The target is UbiX, a bacterial flavin prenyltransferase. The site is a patch of helices, strands and loops, met here by a three-helix minibinder of 63 residues.

Target sequence: MNDNRHVRLLIGITGASGSIYAKKLLERIANMPDKPEQTAVIFSEAGEKVWQYELGDTSFGTLPFTVYRNDDLFAPPASGSAGFTAMVICPCSVGTLGRIAAGTAESLITRAADVMLKERRKLILVIREAPLNVIHIRNMETVTLAGGIIFPASPGFYYPEKDLDSIINHFVERVLETAGIKIHGRYSWGSSR

Starting binder: SREEAIKRYEKIVEQYPEEENAEDFLQFLIDNSTSEEEEEYVKELYKVFKKKFPDIKEPKKSN

This is the structural model for those sequences.
């Protein structure tokens, strides 16, 4: 039985460091048995560039998901009627955080985030930035008060687990669970190649 | 005022129904704070989180 068939998930990828988290998040969704009813992806231009720089590939061009252009303000994510139930921005740059906190929806990612907040749907910002300044902290407070969730990537630095891949997979599973996705899967991952 | 700040913190706490995510958020804030004002903000926010999660780990800068 697919416990996630009512989840319509939107993933935003921006130009902050941490493209491996985005790649592993997308891979986890693509390979899970109980997939969301819909998964769609939006890359900012900076997000594509940082991905190519950090990961050394252009695999973002061959994703098994619907991909919308960040400059297409007529795409379905710009409207609450499209019915996305959760949005994850991973990684979320502090610039994107600031635009969301200010309500300046000039791109599809920021427009979709504004829609999620307006509709009281789940908005999760995966932030990997250090150090922070007081403006960043105030912007995080603003987004949280509006109903968003700040989800830091930093705890993955120090997990005393087996390896880096395992640490990242645990992190992305926590992100997906926060987005309302039920993760059943340790049995299916531990038994095979 | 202090009363208004506490009400804001209570609203923030509502967005973190899971203790692990709340701990990670507080630890992220304290590790990346650069001033006494920012550290005091985190300490005050922690006090409100502790009402919801009595066993939540107190955030302290990693050294």
């Amino acid at each position: 039985m697919n416990d996630n068939r009512h989840v319509r998930l939107l993933i935003g990828i921006t130009g902050a460091s941490g493209s491996i988290y985005a790649k592993k998040l997308l891979e986890r969704i693509a390979n899970m048995p109980d997939k969301p009813e819909q998964t769609a992806v939006i890359f900012s231009e900076a997000g594509e560039k940082v991905w190519q720089y950090e990961l050394g590939d252009t695999s973002f061009g061959t994703l098994p998901f619907t991909v919308y252009r960040n400059d297409d303000l007529f795409a379905p994510p710009a409207s609450g009627s499209a019915g996305f139930t959760a949005m994850v921005i991973c990684p979320c740059s502090v610039g994107t955080l600031g635009r969301i906190a200010a309500g300046t929806a000039e791109s599809l990612i920021t427009r979709a985030a504004d829609v999620m907040l307006k509709e009281r749907r789940k908005l999760i910002l995966v932030i990997r930035e250090a150090p922070l300044n007081v403006i960043h902290i105030r912007n995080m407070e603003t987004v949280t008060l509006a109903g968003g969730i700040i989800f830091p990537a930093s705890p993955g630095f120090y997990y005393p687990e087996k390896d880096l891949d395992s640490i990242i997979n645990h992190f992305v599973e926590r992100v997906l669970e926060t987005a309302g996705i039920k993760i059943h899967g340790r049995y299916s991952w531990g038994s095979s190649r | 005022s202090r009363e208004e700040a506490i009400k804001r913190y209570e609203k923030i706490v509502e967005q973190y129904p899971e203790e692990e995510n709340a701990e990670d958020f507080l630890q992220f804030l304290i590790d990346n704070s650069t001033s006494e004002e920012e550290e005091e903000y985190v300490k005050e926010l922690y006090k409100v989180f502790k009402k919801k999660f009595p066993d939540i780990k107190e955030p302290k800068k990693s050294n």

The target offers nonpolar side chains, including Leu132, Ile137, Met140, Leu145, Ile150 and Pro152, alongside the charged Glu141 and Arg174. All structures and binding effects here are predictions, and experiments might show otherwise. Each variant is made from and compared with the working design, the best so far.

Is the N21F variant predicted to bind less well than the starting binder?

Result: Yes, less well. Binder Asn21, in helix 2, rests against target Phe151 and hydrogen-bonds to Arg174 and Thr178. A phenyl ring cannot make those bonds, which may be why the variant has no reliable placement.

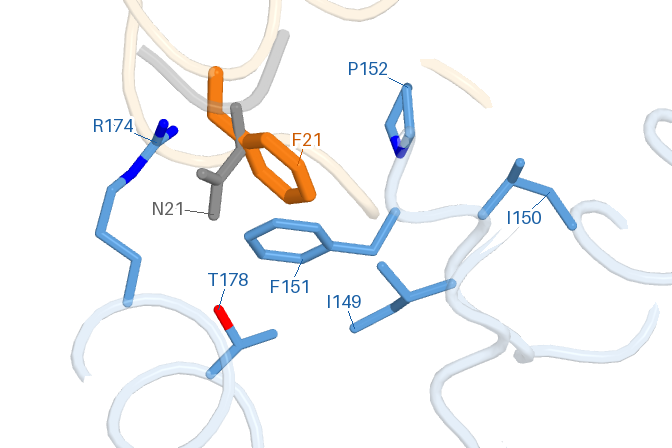
N21F near target Phe151, Arg174 and Thr178, with the old side chain gray, the new one orange and target residues blue. The close-ups each come from a single predicted structure, whose polar contacts are dashed; only those that persist from model to model count as bonds in the text.

Should we expect L29I+E38A to bind worse than the working design?

Result: No, it is expected to bind far better, and it becomes the working design. Binder Leu29 only grazes target Leu132 and Met140, whereas Ile29 packs against Ile137. Ala38 gives up the glutamate's packing and its hydrogen bond to the target's Val134 backbone. Elsewhere, binder Tyr16 loses its hold on target Ile149 and Ile150, but binder Asp24, Phe25 and Phe28 gain contacts with Pro152, Met140 and Ile127, respectively. Helix 2 seems to sit better on the nonpolar patch, though neither edit can be credited alone.

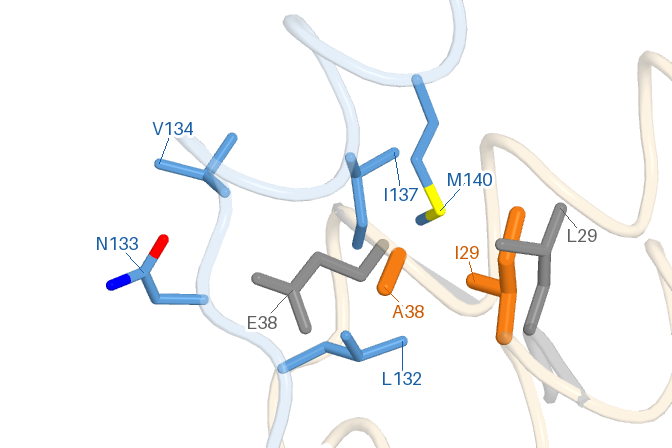
L29I+E38A beside target Leu132, Val134, Ile137 and Met140.

What is the verdict on D24K+F28Y?

Result: Unfavourable; predicted binding falls sharply. Lys24 replaces the binder's salt bridge to target Arg174 with a like charge. Tyr28 keeps most of the ring's packing and hydrogen-bonds to the target's Glu129 backbone, but loses Ile127. The charge reversal is a plausible cause, although it is not isolated.

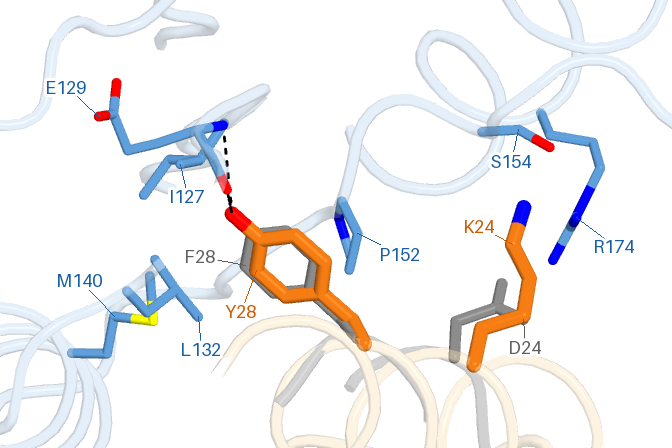
D24K+F28Y with target Ile127, Glu129, Pro152 and Arg174.

Is A38P an upgrade or a downgrade?

Result: A large predicted downgrade. Binder Ala38 hardly reaches target Ile137, and proline makes no lasting contact, so lost packing explains little. Proline lacks a backbone amide hydrogen and may disturb helix 3.

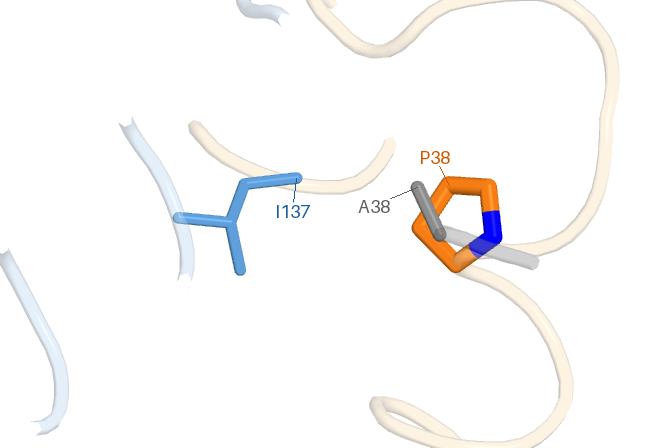
A38P near target Ile137.

Does F25I bind less well than the working design in the model?

Result: No, about as well, and the edit is not kept. Binder Phe25 lies against target Met140 and Ile150, while isoleucine meets Ile150 and Pro152. Nonpolar bulk seems sufficient here, even without a ring.

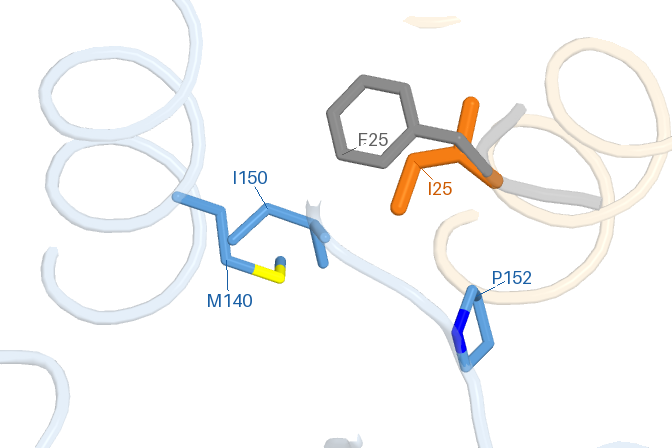
F25I among target Met140, Ile150 and Pro152.

Would F28V be expected to weaken binding?

Result: Yes, greatly. Binder Phe28 reaches target Ile127, Leu132, Met140 and Pro152, and with valine no dependable binding pose emerges. Valine is also nonpolar, but is probably too short to span this surface.

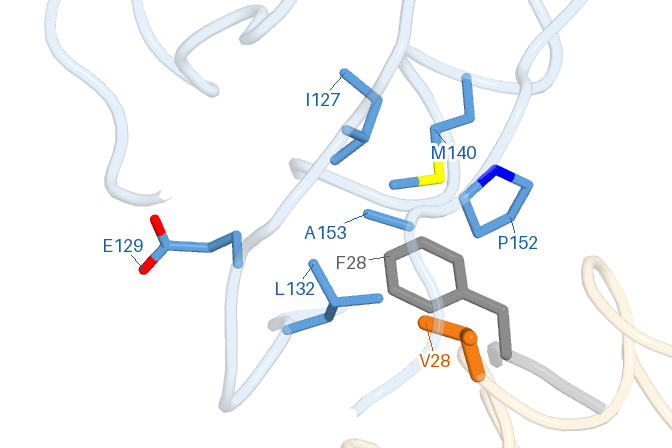
F28V with target Ile127, Leu132, Met140 and Pro152.

How should R8V+Y41M be judged?

Result: Unfavourably; computed binding drops steeply. In the working design, Arg8 forms a salt bridge with target Glu141, while Tyr41 hydrogen-bonds to the same residue and leans on Ile137. The variant's pose is uncertain. Removing both polar partners of that carboxylate may be the cost.

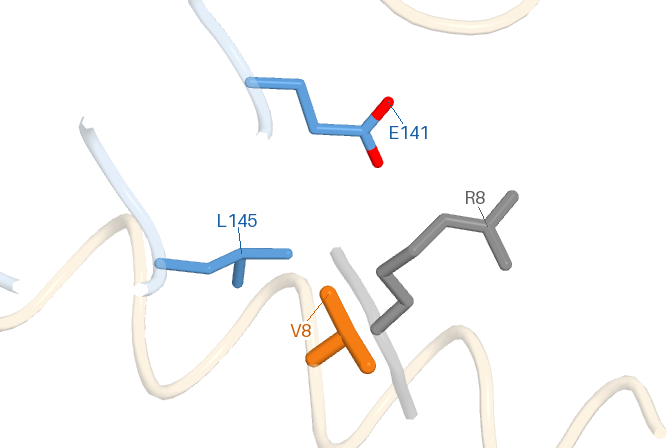
R8V beside target Glu141 and Leu145.

Is N21F+I29L a step up or a step down?

Result: A long step down in predicted binding. Binder Phe21 touches target Ile149 and Phe151 but forfeits the hydrogen bond that Asn21 now makes to the Ile150 backbone. Leu29 loses the packing on target Ile137, and binder Glu20 loses its salt bridge to Arg174. The ring's new contacts apparently cannot repay these losses.

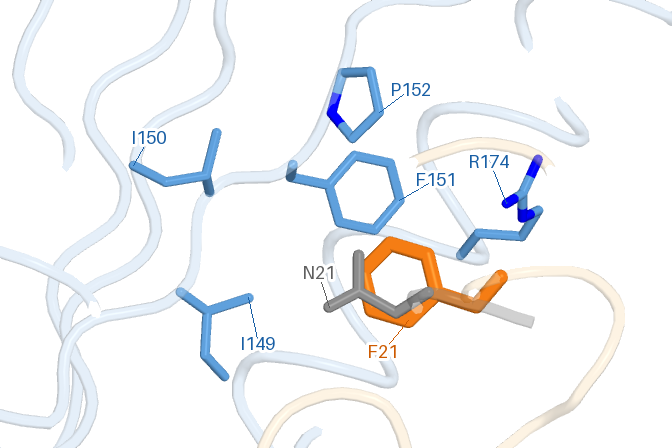
N21F with target Ile149, Ile150, Phe151 and Arg174.

Is Y16N+N21Y predicted to bind less well than the working design?

Result: Yes, far less well. Before the edits, binder Tyr16 rests on target Thr144 and Asn21 bonds to the Ile150 backbone. Afterwards, the binder cannot be placed with confidence. A bulky ring at position 21 may again fit poorly, though Y16N could contribute.

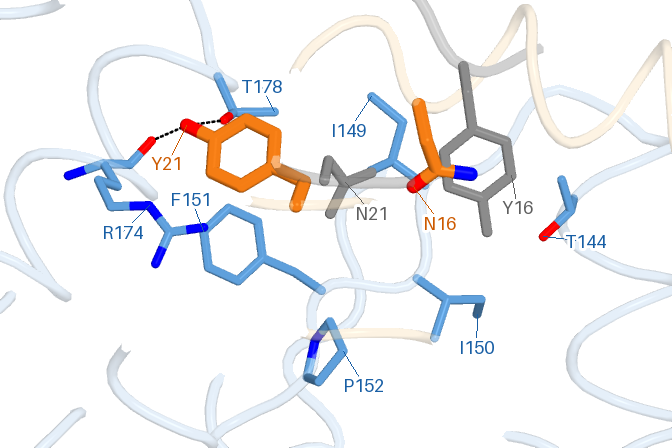
Y16N+N21Y near target Thr144, Ile150 and Phe151.

Should Y9P be expected to bind worse?

Result: Yes, far worse. Binder Tyr9 merely brushes target Glu141, yet the proline variant has no trustworthy pose. Proline probably disrupts helix 1, which presents Arg8 and Ile12 to the target.

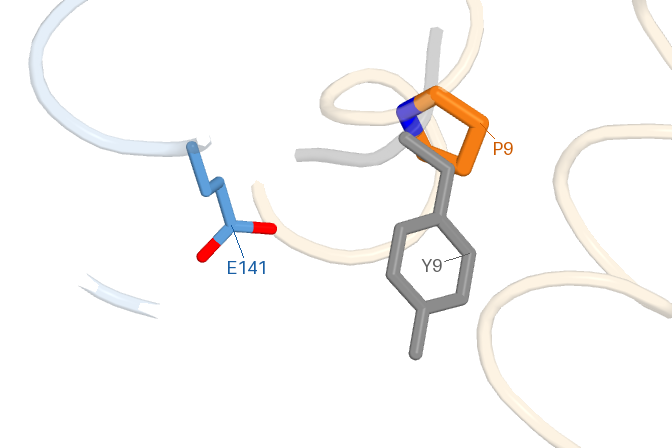
Y9P near target Glu141.

What verdict does R8Y+F25S earn?

Result: Unfavourable; modelled binding is much weaker. Binder Tyr8 still contacts target Glu141 and Leu145, but a hydrogen bond replaces the salt bridge. Small, polar Ser25 scarcely reaches target Ile150 and Pro152, where phenylalanine covers Met140 and Ile150. Lost charge, lost nonpolar bulk or both could be responsible.

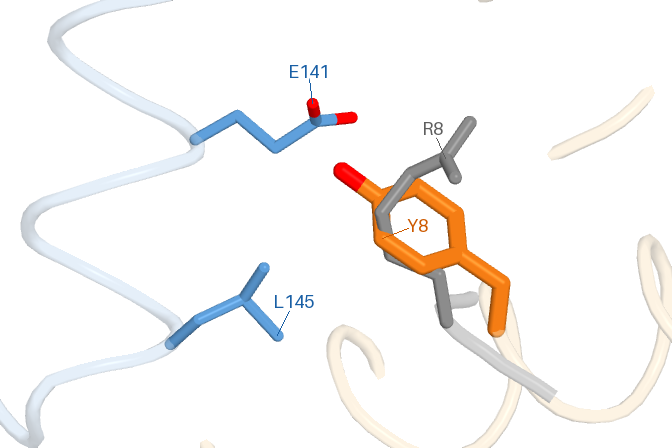
R8Y with target Glu141 and Leu145.

Does I12N+E20N upgrade or downgrade the binder?

Result: It is a large predicted downgrade. Binder Ile12 sits against target Glu141, Thr144 and Leu145, whereas Asn12 hydrogen-bonds to Arg120 in a shifted pose. Asn20 loses the salt bridge to target Arg174, and binder Arg2 replaces Arg8 at Glu141. Removing a nonpolar contact and a charge together seems to unseat the binder.

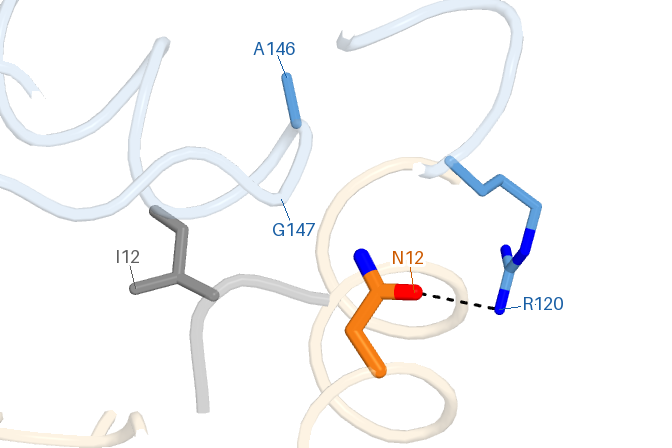
I12N with target Arg120, Ala146 and Gly147, the old binder laid onto the new pose.

Does I29M bind less well in the model?

Result: Yes, much less well. Binder Met29 only skims target Ile137, and Asp24 and Phe25 lose their contacts with target Pro152 and Met140. This single edit suggests that compact, beta-branched isoleucine seats helix 2 better than a long, flexible chain does.

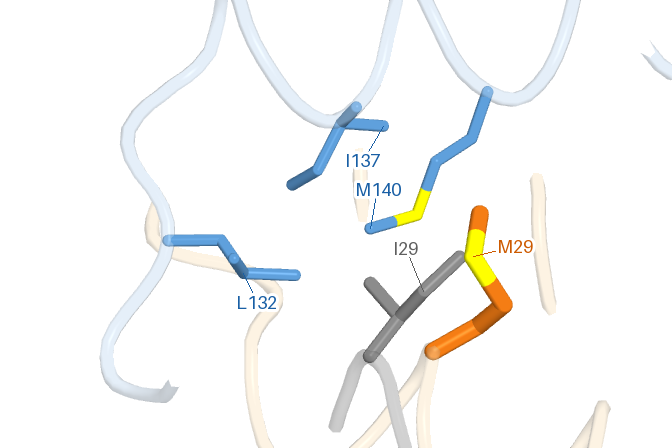
I29M beside target Leu132, Ile137 and Met140.

Should we expect weaker binding from Q15E+N32Y?

Result: Yes, far weaker. Binder Gln15 contacts target Thr144, while Asn32 nestles against Ala130 and Leu132, making a backbone-to-backbone hydrogen bond with the latter. The variant has no reliable pose. Tyrosine might crowd that close approach, but the new charge at position 15 could also matter.

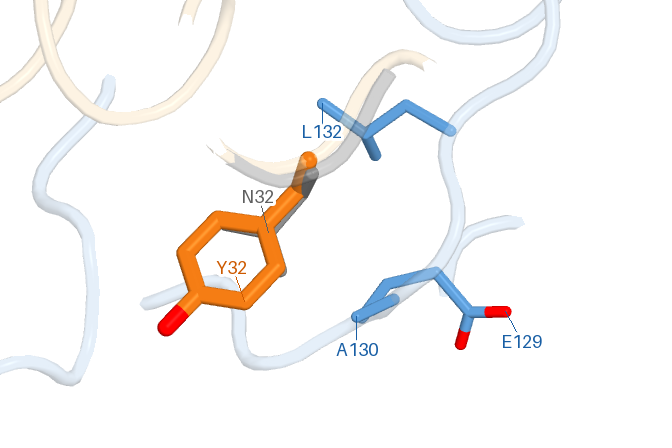
N32Y near target Glu129, Ala130 and Leu132.

What is the verdict on Y16T+D24G?

Result: Unfavourable; predicted binding goes down. Binder Thr16 loses the contact with target Thr144. Gly24 loses the salt bridge to target Arg174 and most of the contact with Pro152, and may also loosen helix 2. The two edits' effects cannot be separated.

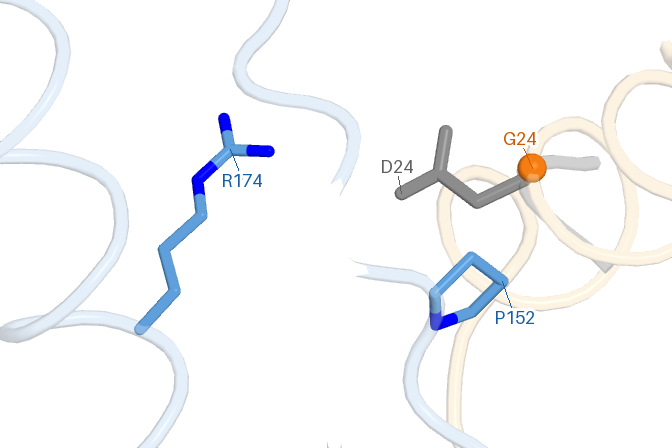
D24G with target Pro152 and Arg174.

Is E18D an upgrade or a downgrade?

Result: A predicted upgrade, and it joins L29I+E38A in the working design. Neither Glu18 nor Asp18, in a binder loop, touches the target consistently, and binder Phe25 loses its contact with target Met140. The contacts do not explain the gain.

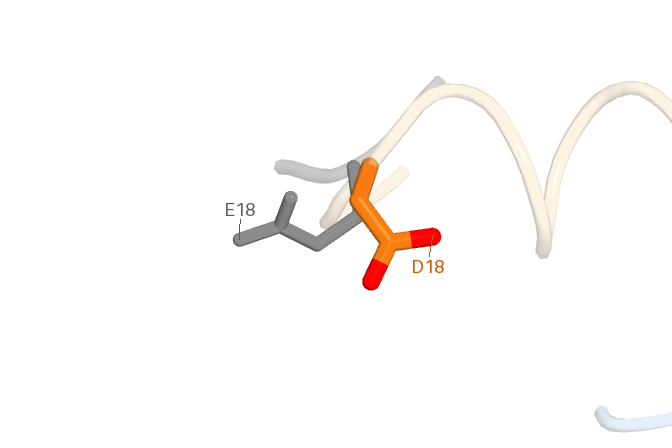
E18D, with no target residue close enough to be drawn.

Is N21L+I29W predicted to bind less well than this working design?

Result: Yes, far less well. Binder Leu21 touches target Phe151 but cannot hydrogen-bond to the Ile150 backbone through its side chain. Trp29 extends beyond target Ile137 to Met140 and Glu141, while binder Asp24 and Phe28 lose contact with Pro152 and Ile127. The larger ring may gain its contacts at its neighbours' expense, though N21L could equally be responsible.

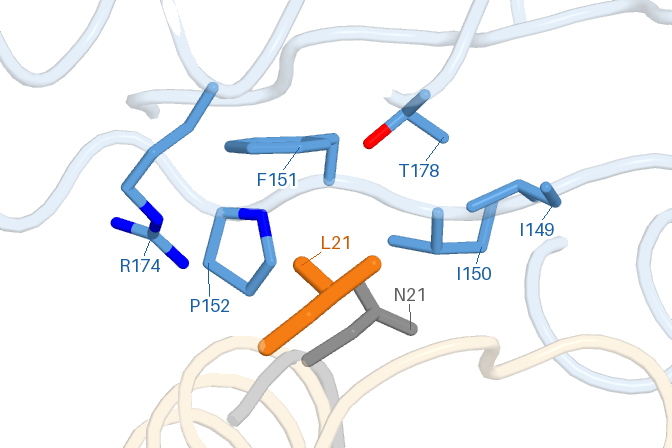
N21L near target Ile150, Phe151 and Arg174.

With Asp18 in place, should F28V be expected to bind worse?

Result: Yes, far worse. Binder Val28 keeps target Pro152 but loses Ile127, Leu132 and Met140. This supports the inference that the position needs reach as well as nonpolar character.

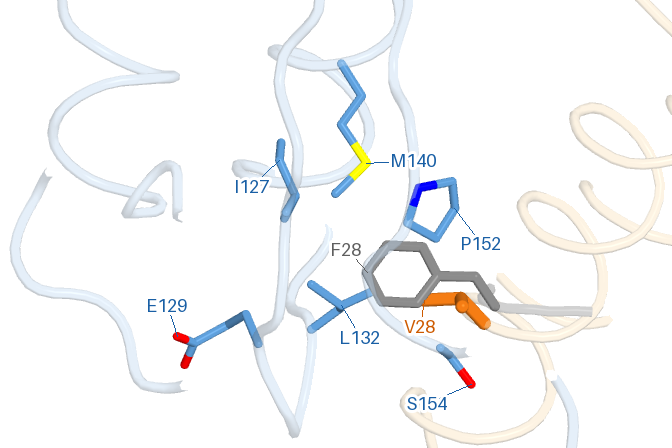
F28V among target Ile127, Leu132, Met140 and Pro152.

The best design overall carries E18D+L29I+E38A. It is predicted to bind far better than the starting binder, with a confidently modelled interface.

Final binder: SREEAIKRYEKIVEQYPDEENAEDFLQFIIDNSTSEEAEEYVKELYKVFKKKFPDIKEPKKSN

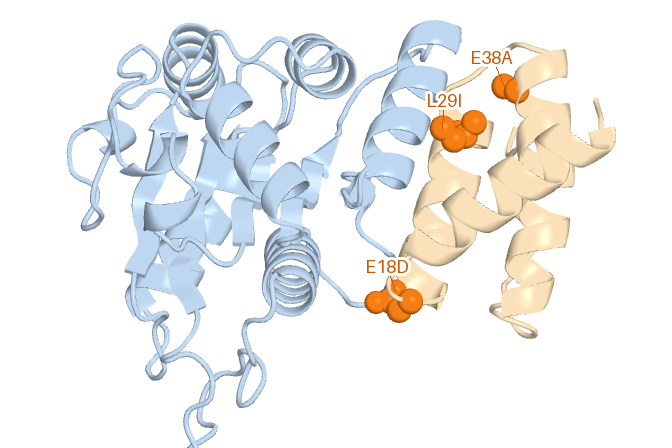
The final complex, with the target pale blue, the binder pale orange and side chains that differ from the start as orange spheres.

The predictions favor a binder that lays helix 2 across the target's nonpolar patch. Binder Phe28 spans target Ile127, Leu132, Met140 and Pro152, Ile29 meets Ile137, and phenylalanine or isoleucine at position 25 covers Ile150. From helix 1, binder Ile12 adds packing against target Leu145.

Around that core they favor matched polar groups: binder Glu20 and Asp24 for target Arg174, binder Arg8 and Tyr41 for target Glu141, and binder Asn21 and Asn32 close to the target backbone at Ile150 and Leu132. Several of these were changed only in pairs, so their individual importance is less certain. Aspartate is preferred to glutamate at binder position 18 for no clear reason, and Ala38 is accepted alongside Ile29.

In the binder, the predictions disfavor proline at helical positions 9 and 38, valine at 28, methionine at 29, aromatic or nonpolar replacements for Asn21, and variants that remove the salt bridges.